# Editing a nanobody against DsrD

DsrD is a small bacterial protein associated with dissimilatory sulfite reduction. The site considered here is a helical surface that mixes charged and nonpolar side chains, bordered by loops.

Target sequence: MGTPTVDQVAEAMLELVTVTKGKKNLKAPDLKKAMFEKFGEENIDKKMCKLAIRQLIDGGQCIYSYFGGSYITLPPEEGEEG

Starting nanobody: QLQLVESGGGLVQAGGSLRLSCTASGSLLVAGWFRQGPGKEREFVASISWSGGFTYYADSVKGRFTISRDNAKNTLYLQMNSLKSEDTAVYYCAALAGRGSSGGYEHWGKGTRVTVSS

Backbone model:
């Protein structure tokens, strides 16, 4: 198992956020823990996880939600907020 | 247009097992199983990410049901063990519209009936 790219880590994070949508609230530490488990602690570090989260937020694939960035989730869509 | 077809439902005794299959006409992204029991609202059962690397289960089925997928066959599975009468329902295969979709499940099968007798 090799070292993942930031893009690969971000994609895995998006998978986790999407599969748990509406069922579980995820914070940055939850995402990091899941990535260390997926890729192996020797192949990934905290900086890479931080960059992957930033990529998802900056790219509009995820947002911070509920009380000023406590949770990382998908952007709302028509009908979901109503 | 994505089509989903469930199979594997039937009559089974409590404590028994069934395996449901869902064949898709194309690639699935996040996909899952839902069920609707008699006189009840449709409820979430399980979901699986597009790589298969992440799964999520309703508390009522955790430890008894296992979701899996075979992307080469565009097929989703639900292995149901230790079945109980409360698991009696029509089971629906469903898929999200896109990667990281902010929408709900938009593609649905017609369902397969599971009846658990005591």
């Amino acid at each position: 198992m090799g070292t993942p790219t930031v893009d690969q880590v971000a994609e895995a994070m998006l998978e986790l956020v999407t599969v748990t949508k509406g069922k579980k609230n995820l914070k940055a530490p939850d995402l990091k823990k899941a990535m260390f488990e997926k890729f192996g602690e020797e192949n990934i570090d905290k900086k890479m996880c931080k960059l992957a989260i930033r990529q998802l937020i900056d790219g509009g694939q995820c947002i911070y939600s509920y009380f000023g960035g406590s949770y990382i989730t998908l952007p709302p869509e028509e009908g979901e907020e109503g | 247009q994505l089509q989903l077809v469930e199979s594997g439902g039937g009559l089974v005794q409590a404590g028994g097992s069934l395996r449901l299959s869902c064949t898709a006409s194309g690639s699935l992204l996040v996909a899952g199983w839902f069920r609707q029991g008699p006189g009840k609202e449709r409820e979430f059962v399980a979901s699986i990410s597009w790589s298969g690397g992440f799964t999520y289960y309703a508390d009522s089925v955790k430890g008894r049901f296992t979701i899996s997928r075979d992307n080469a066959k565009n097929t989703l599975y639900l292995q149901m063990n230790s079945l109980k009468s409360e698991d009696t329902a029509v089971y629906y295969c469903a898929a999200l519209a896109g990667r990281g979709s902010s929408g709900g499940y938009e593609h649905w099968g017609k369902g397969t009936r599971v009846t658990v007798s005591s």

All structures and binding outcomes below are computed predictions, not measurements. Residues are numbered sequentially along each chain, without an antibody numbering scheme.

Initially, binder S49, W50 and S51 hydrogen-bond to target E15. Binder F54 lies against target A12, L16 and M35, binder Y56 meets target T20 and K23, and binder R99 forms a salt bridge with target E11. Each variant edits the best nanobody so far, called the baseline, and is compared with it.

## W50Y+F54I+R99H+S102Y

This variant ranks far worse than the starting design. It has no reliable pose, so only the old contacts offer clues. The edits replace both binder partners of target E11, W50 and R99, along with the F54 ring and a serine bonded to the backbone of target P75. Any of these changes could contribute.

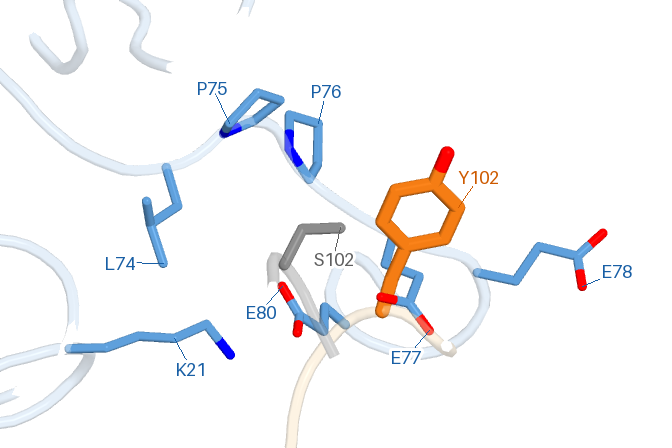
S102Y is overlaid on the earlier pose near target P75 and P76, with the old side chain gray, the new one orange and target residues blue. Throughout, dashed lines are the polar contacts of just the one model drawn; the description keeps to bonds found in a majority of the models.

## L29F+G52A

The pair comes out ahead in the prediction and becomes the baseline. Binder L29 has no consistent contact, whereas the larger F29 rests on target L14, E15 and T18. Binder A52 gains a backbone hydrogen bond to target E15 and contact with target K38. The added packing plausibly outweighs the contacts that binder W50 loses, though neither edit is tested alone.

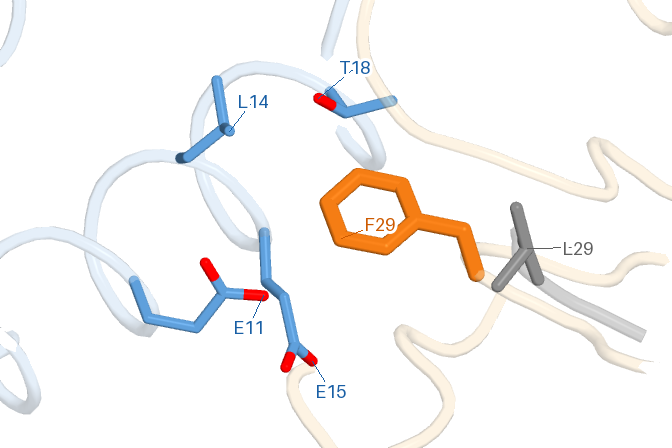
L29F is shown beside target L14, E15 and T18.

## Y56H+R99E+S102D+G103L

The calculation heavily disfavors this combination. The nanobody docks differently: binder residue 56 leaves target T20, K23 and K24 for target I63, P75 and P76, and the salt bridge to target E11 disappears. Adding carboxylates near an acidic surface may destabilize the original arrangement.

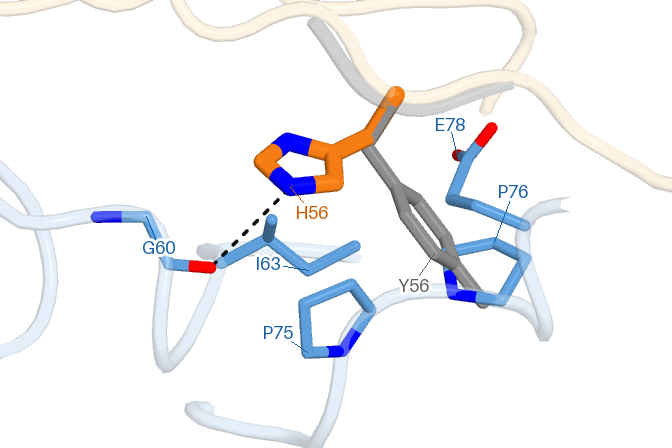
Y56H appears near target I63, P75 and P76, with the old binder overlaid on the new pose.

## I48V+A52I+F54K+S101G

This variant is expected to be a much weaker binder, and its placement is uncertain. In the baseline, binder F54 covers target A12, L16, M35 and K38. Lysine would bring charge into that largely nonpolar patch, while isoleucine at binder position 52 might crowd it.

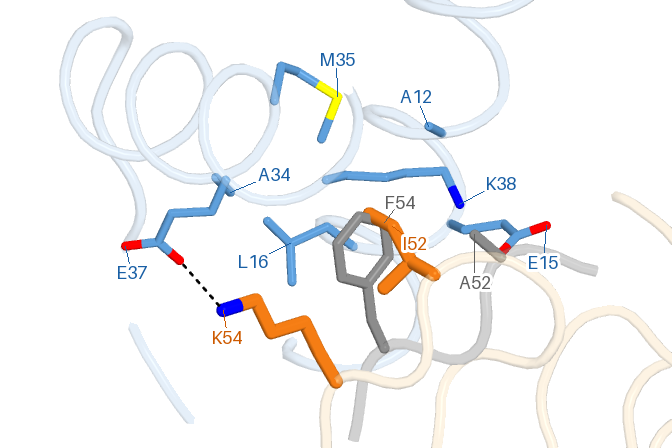
F54K and A52I are shown with target A12, E15, L16, M35 and K38.

## S49G+S51I+S101R+G104R

The modelled interaction gets stronger, and all four edits enter the baseline. Binder G49 gives up serine's hydrogen bond to target E15, but the backbones of binder W50 and G53 now bond to that glutamate. Binder I51 adds packing against target E11, R104 forms a salt bridge with target E77, and R101 only grazes target L74. A closer backbone fit and the new charge pair may both help.

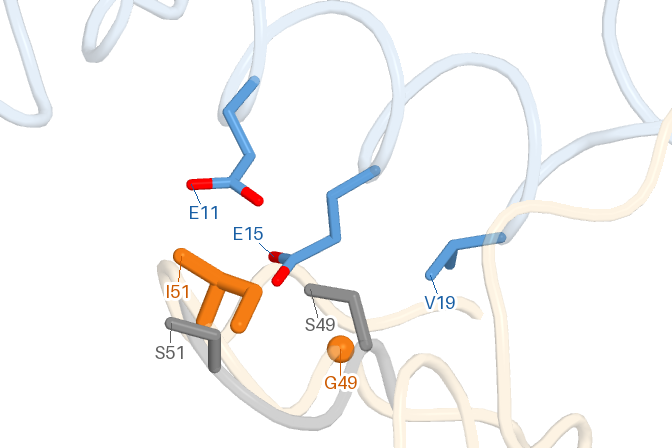
S49G and S51I are shown near target E11, E15 and V19.

## G49D+F54P+Y56K+S102F

These edits fall far behind in the prediction, leaving no dependable pose. Proline removes both the ring and the backbone NH of binder F54, and lysine replaces the Y56 ring beside target K23 and K24. Aspartate at binder position 49 could also repel target E15.

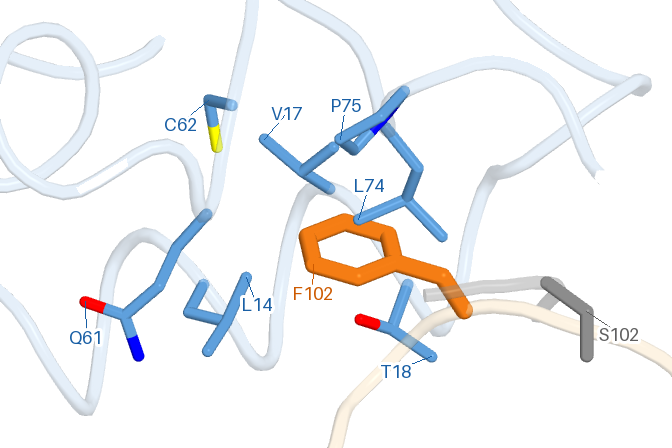
S102F is overlaid on the earlier pose near target L14, T18 and L74.

## G53E+T55A+R99W+S102K

This set ranks much worse than the baseline. Binder W99 touches target E11, L14 and Q61, but offers E11 a hydrogen bond in place of a salt bridge. Binder K102 loses the backbone bond to target K21, while E53 keeps its bond to target E15 but brings a like charge nearby. Poorer charge matching is a plausible explanation.

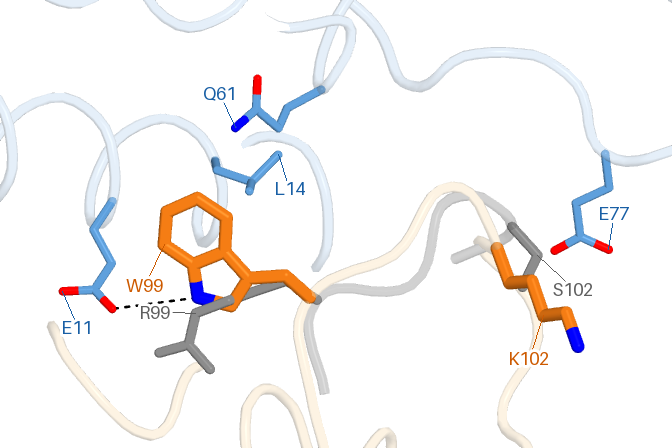
R99W and S102K are shown with target E11, L14, Q61 and E77.

## I51N+F54N

The double edit is strongly disfavored by the calculation. Binder N54 hydrogen-bonds to target A12 and E15 but no longer reaches target A34, M35 or K38, and binder N51 loses its packing against target E11. The extra hydrogen bonds apparently cannot replace nonpolar contact, perhaps because polar groups must shed water to form them.

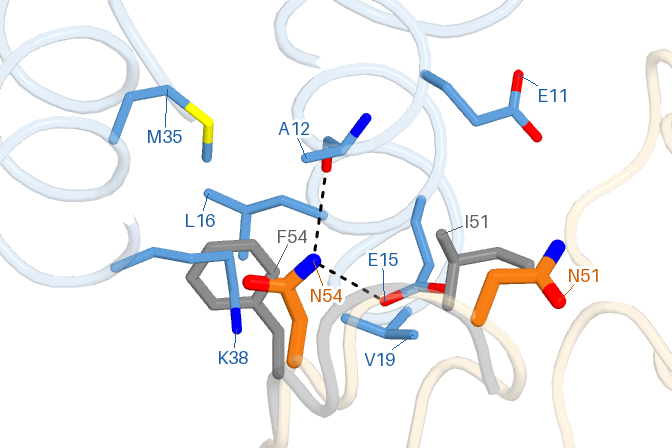
F54N and I51N appear among target E11, A12, E15, L16, M35 and K38.

## F29S+A52G+G53V+R101I

Here the modelled interaction gets much weaker. Serine at binder position 29 loses the ring's contacts with target L14, E15 and T18, and G52 no longer touches target A12. Binder S47 also loses its bond to target V19. New contacts from binder V53 and W50 seem insufficient to compensate.

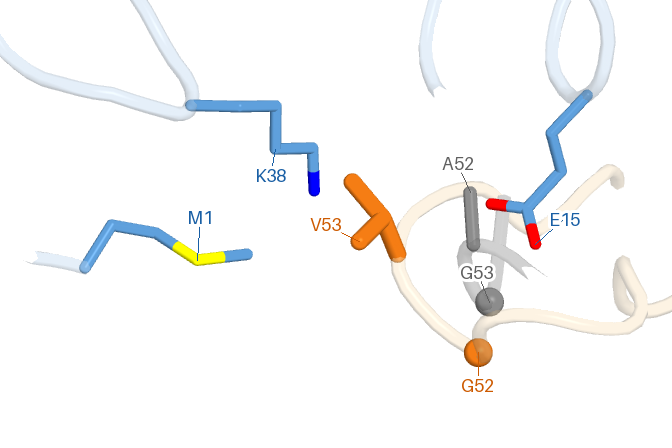
A52G and G53V appear near target E15 and K38, with the old binder overlaid on the new pose.

## W50K+I51Y+Y56I+R99N

The prediction puts this variant far behind, without settling on a bound arrangement. Asparagine cannot reproduce binder R99's salt bridge with target E11, and isoleucine lacks the hydroxyl with which Y56 bonds to target K23. Both are possible causes, as are the other edits.

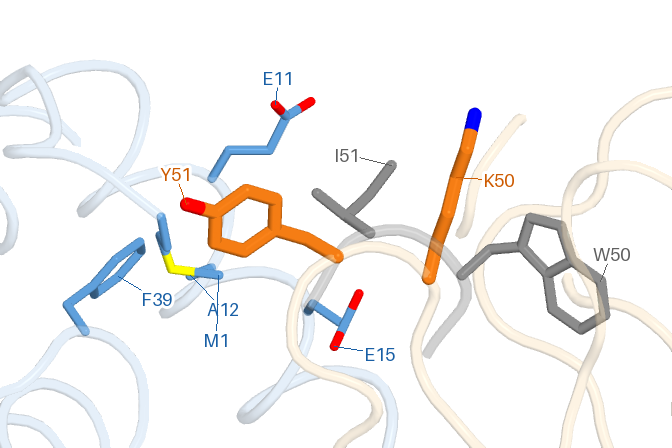
I51Y and W50K are overlaid on the earlier pose near target E11, A12 and E15.

## W50R+Y56Q+R101L+S102H

A much weaker binder is expected from these edits. Binder R50 adds a salt bridge with target E11, but Q56 loses contact with target T20 and K24 and the hydrogen bond to the K23 backbone. An additional charge pair thus does not guarantee improvement when other contacts are sacrificed.

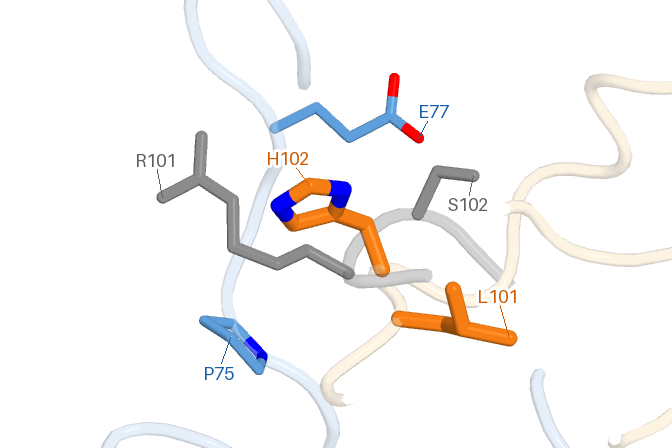
S102H and R101L are shown with target P75 and E77.

## I51H+Y56M

This pair ranks worse than the baseline. Binder M56 still touches target K23 but loses tyrosine's hydrogen bond and wider packing, while H51 gives up contact with target E11. Binder F54 also loses its backbone bond to target E15. The cost cannot be assigned to either edit alone.

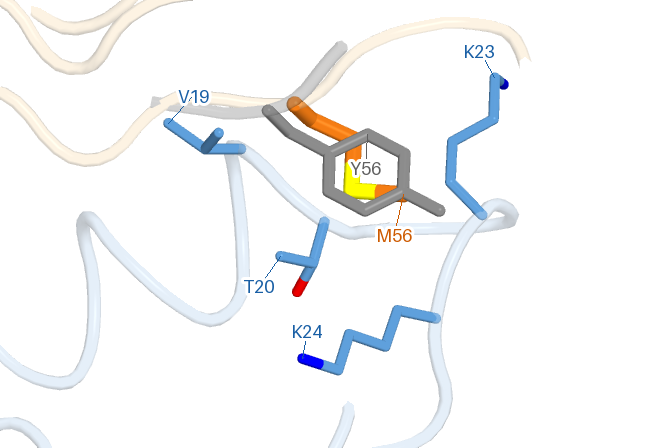
Y56M is shown beside target T20, K23 and K24.

## F29K+S47W+G49H+G103I

The calculation disfavors this variant by a wide margin and yields no trustworthy pose. Small binder residues near target E15, T18 and V19 become bulky, which may cause crowding. Lysine also replaces the binder ring that rests on target L14.

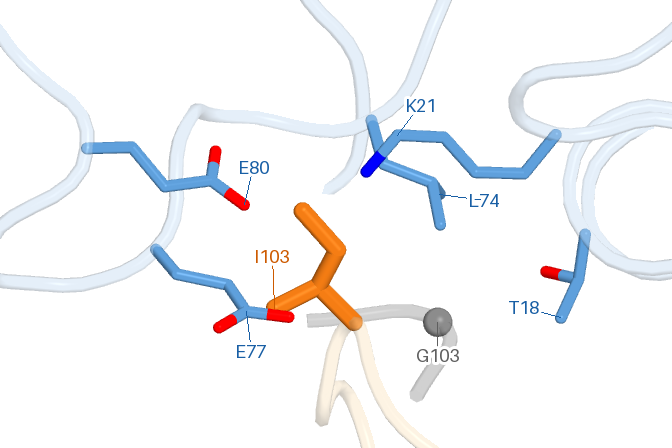
G103I is overlaid on the earlier pose near target T18, K21, L74 and E77.

## S47R+S102D

Together these edits rank far worse, and the binding geometry is unresolved. In the baseline, binder S47 bonds to the backbone of target V19, where arginine may be too long to fit. Binder S102 lies against target E77, which could repel an aspartate.

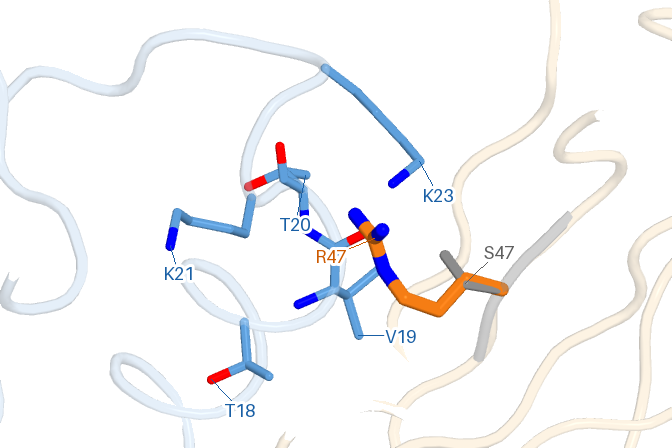
S47R is overlaid on the earlier pose near target V19, T20 and K23.

## L96I+G98R+R99Y+E106L

This combination is favored by the calculation and becomes the baseline. Binder Y99 makes no lasting contact, but R98 takes over the salt bridge with target E11, suggesting that the charge pair matters more than which of these neighbors supplies it. Binder I96 only brushes target T18, and L106 has no regular partner. Elsewhere, binder G103 gains a backbone bond to target E77, and R104 reaches target E80.

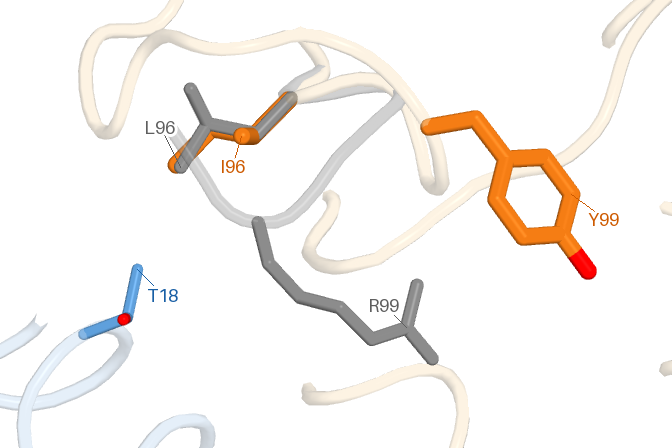
R99Y and L96I appear with target T18, with the old binder overlaid on the new pose.

## F29L+R98L

The modelled interaction becomes far weaker, so the baseline stands. Binder L98 cannot form the salt bridge with target E11, and L29 keeps contact with target L14 and E15 but loses T18. Binder Y56 also loses its hydrogen bond to target K23, so the effects may extend beyond the edited positions.

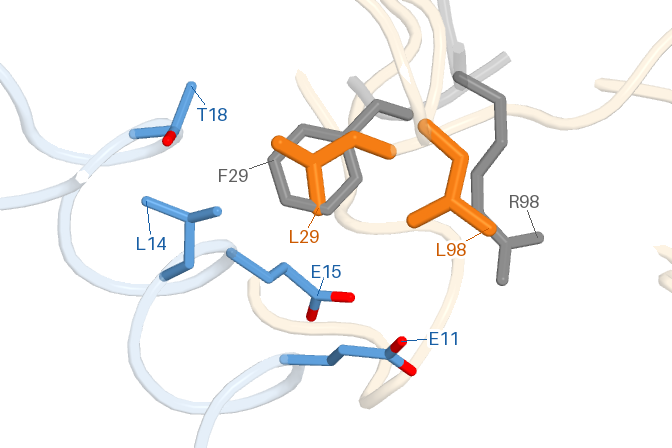
F29L and R98L are shown with target E11, L14, E15 and T18.

## The final design and what DsrD wants

The best design carries L29F+S49G+S51I+G52A+L96I+G98R+R99Y+S101R+G104R+E106L. It ranks far better than the start, and its interface is predicted with confidence.

Final sequence: QLQLVESGGGLVQAGGSLRLSCTASGSLFVAGWFRQGPGKEREFVASIGWIAGFTYYADSVKGRFTISRDNAKNTLYLQMNSLKSEDTAVYYCAAIARYGRSGRYLHWGKGTRVTVSS

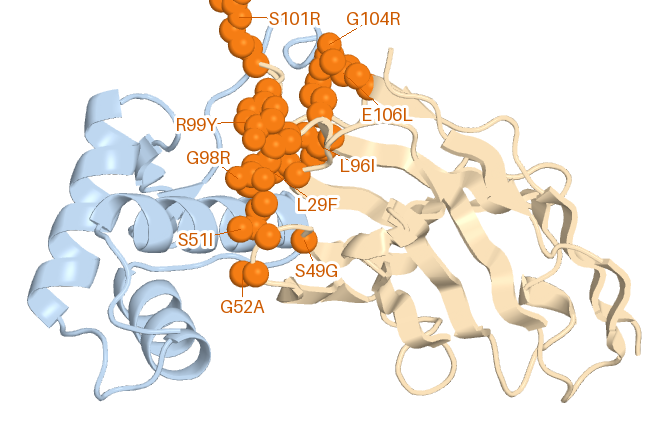
The final complex shows the target in pale blue and the binder in pale orange, with side chains that differ from the start as orange spheres.

Because the edits come in groups, preferences at single positions remain inferences. The predictions favor a binder whose backbone at positions 50 to 54 hydrogen-bonds to target E15, with small residues at 49, 52 and 53 and a nonpolar isoleucine at 51. Aromatic binder residues flank this center: F29 on target L14 and T18, F54 on target L16, A34, M35 and K38, and Y56 along target T20, K23 and K24.

They also favor arginine at binder position 98 or 99 to pair with target E11, and at 104 to pair with target E77. The changes to avoid, judging from the disfavored variants, are replacing those aromatic rings, leaving target E11 without a positive partner, putting bulky residues at binder positions 47, 49, 102 or 103, and adding acidic side chains beside the target's glutamates.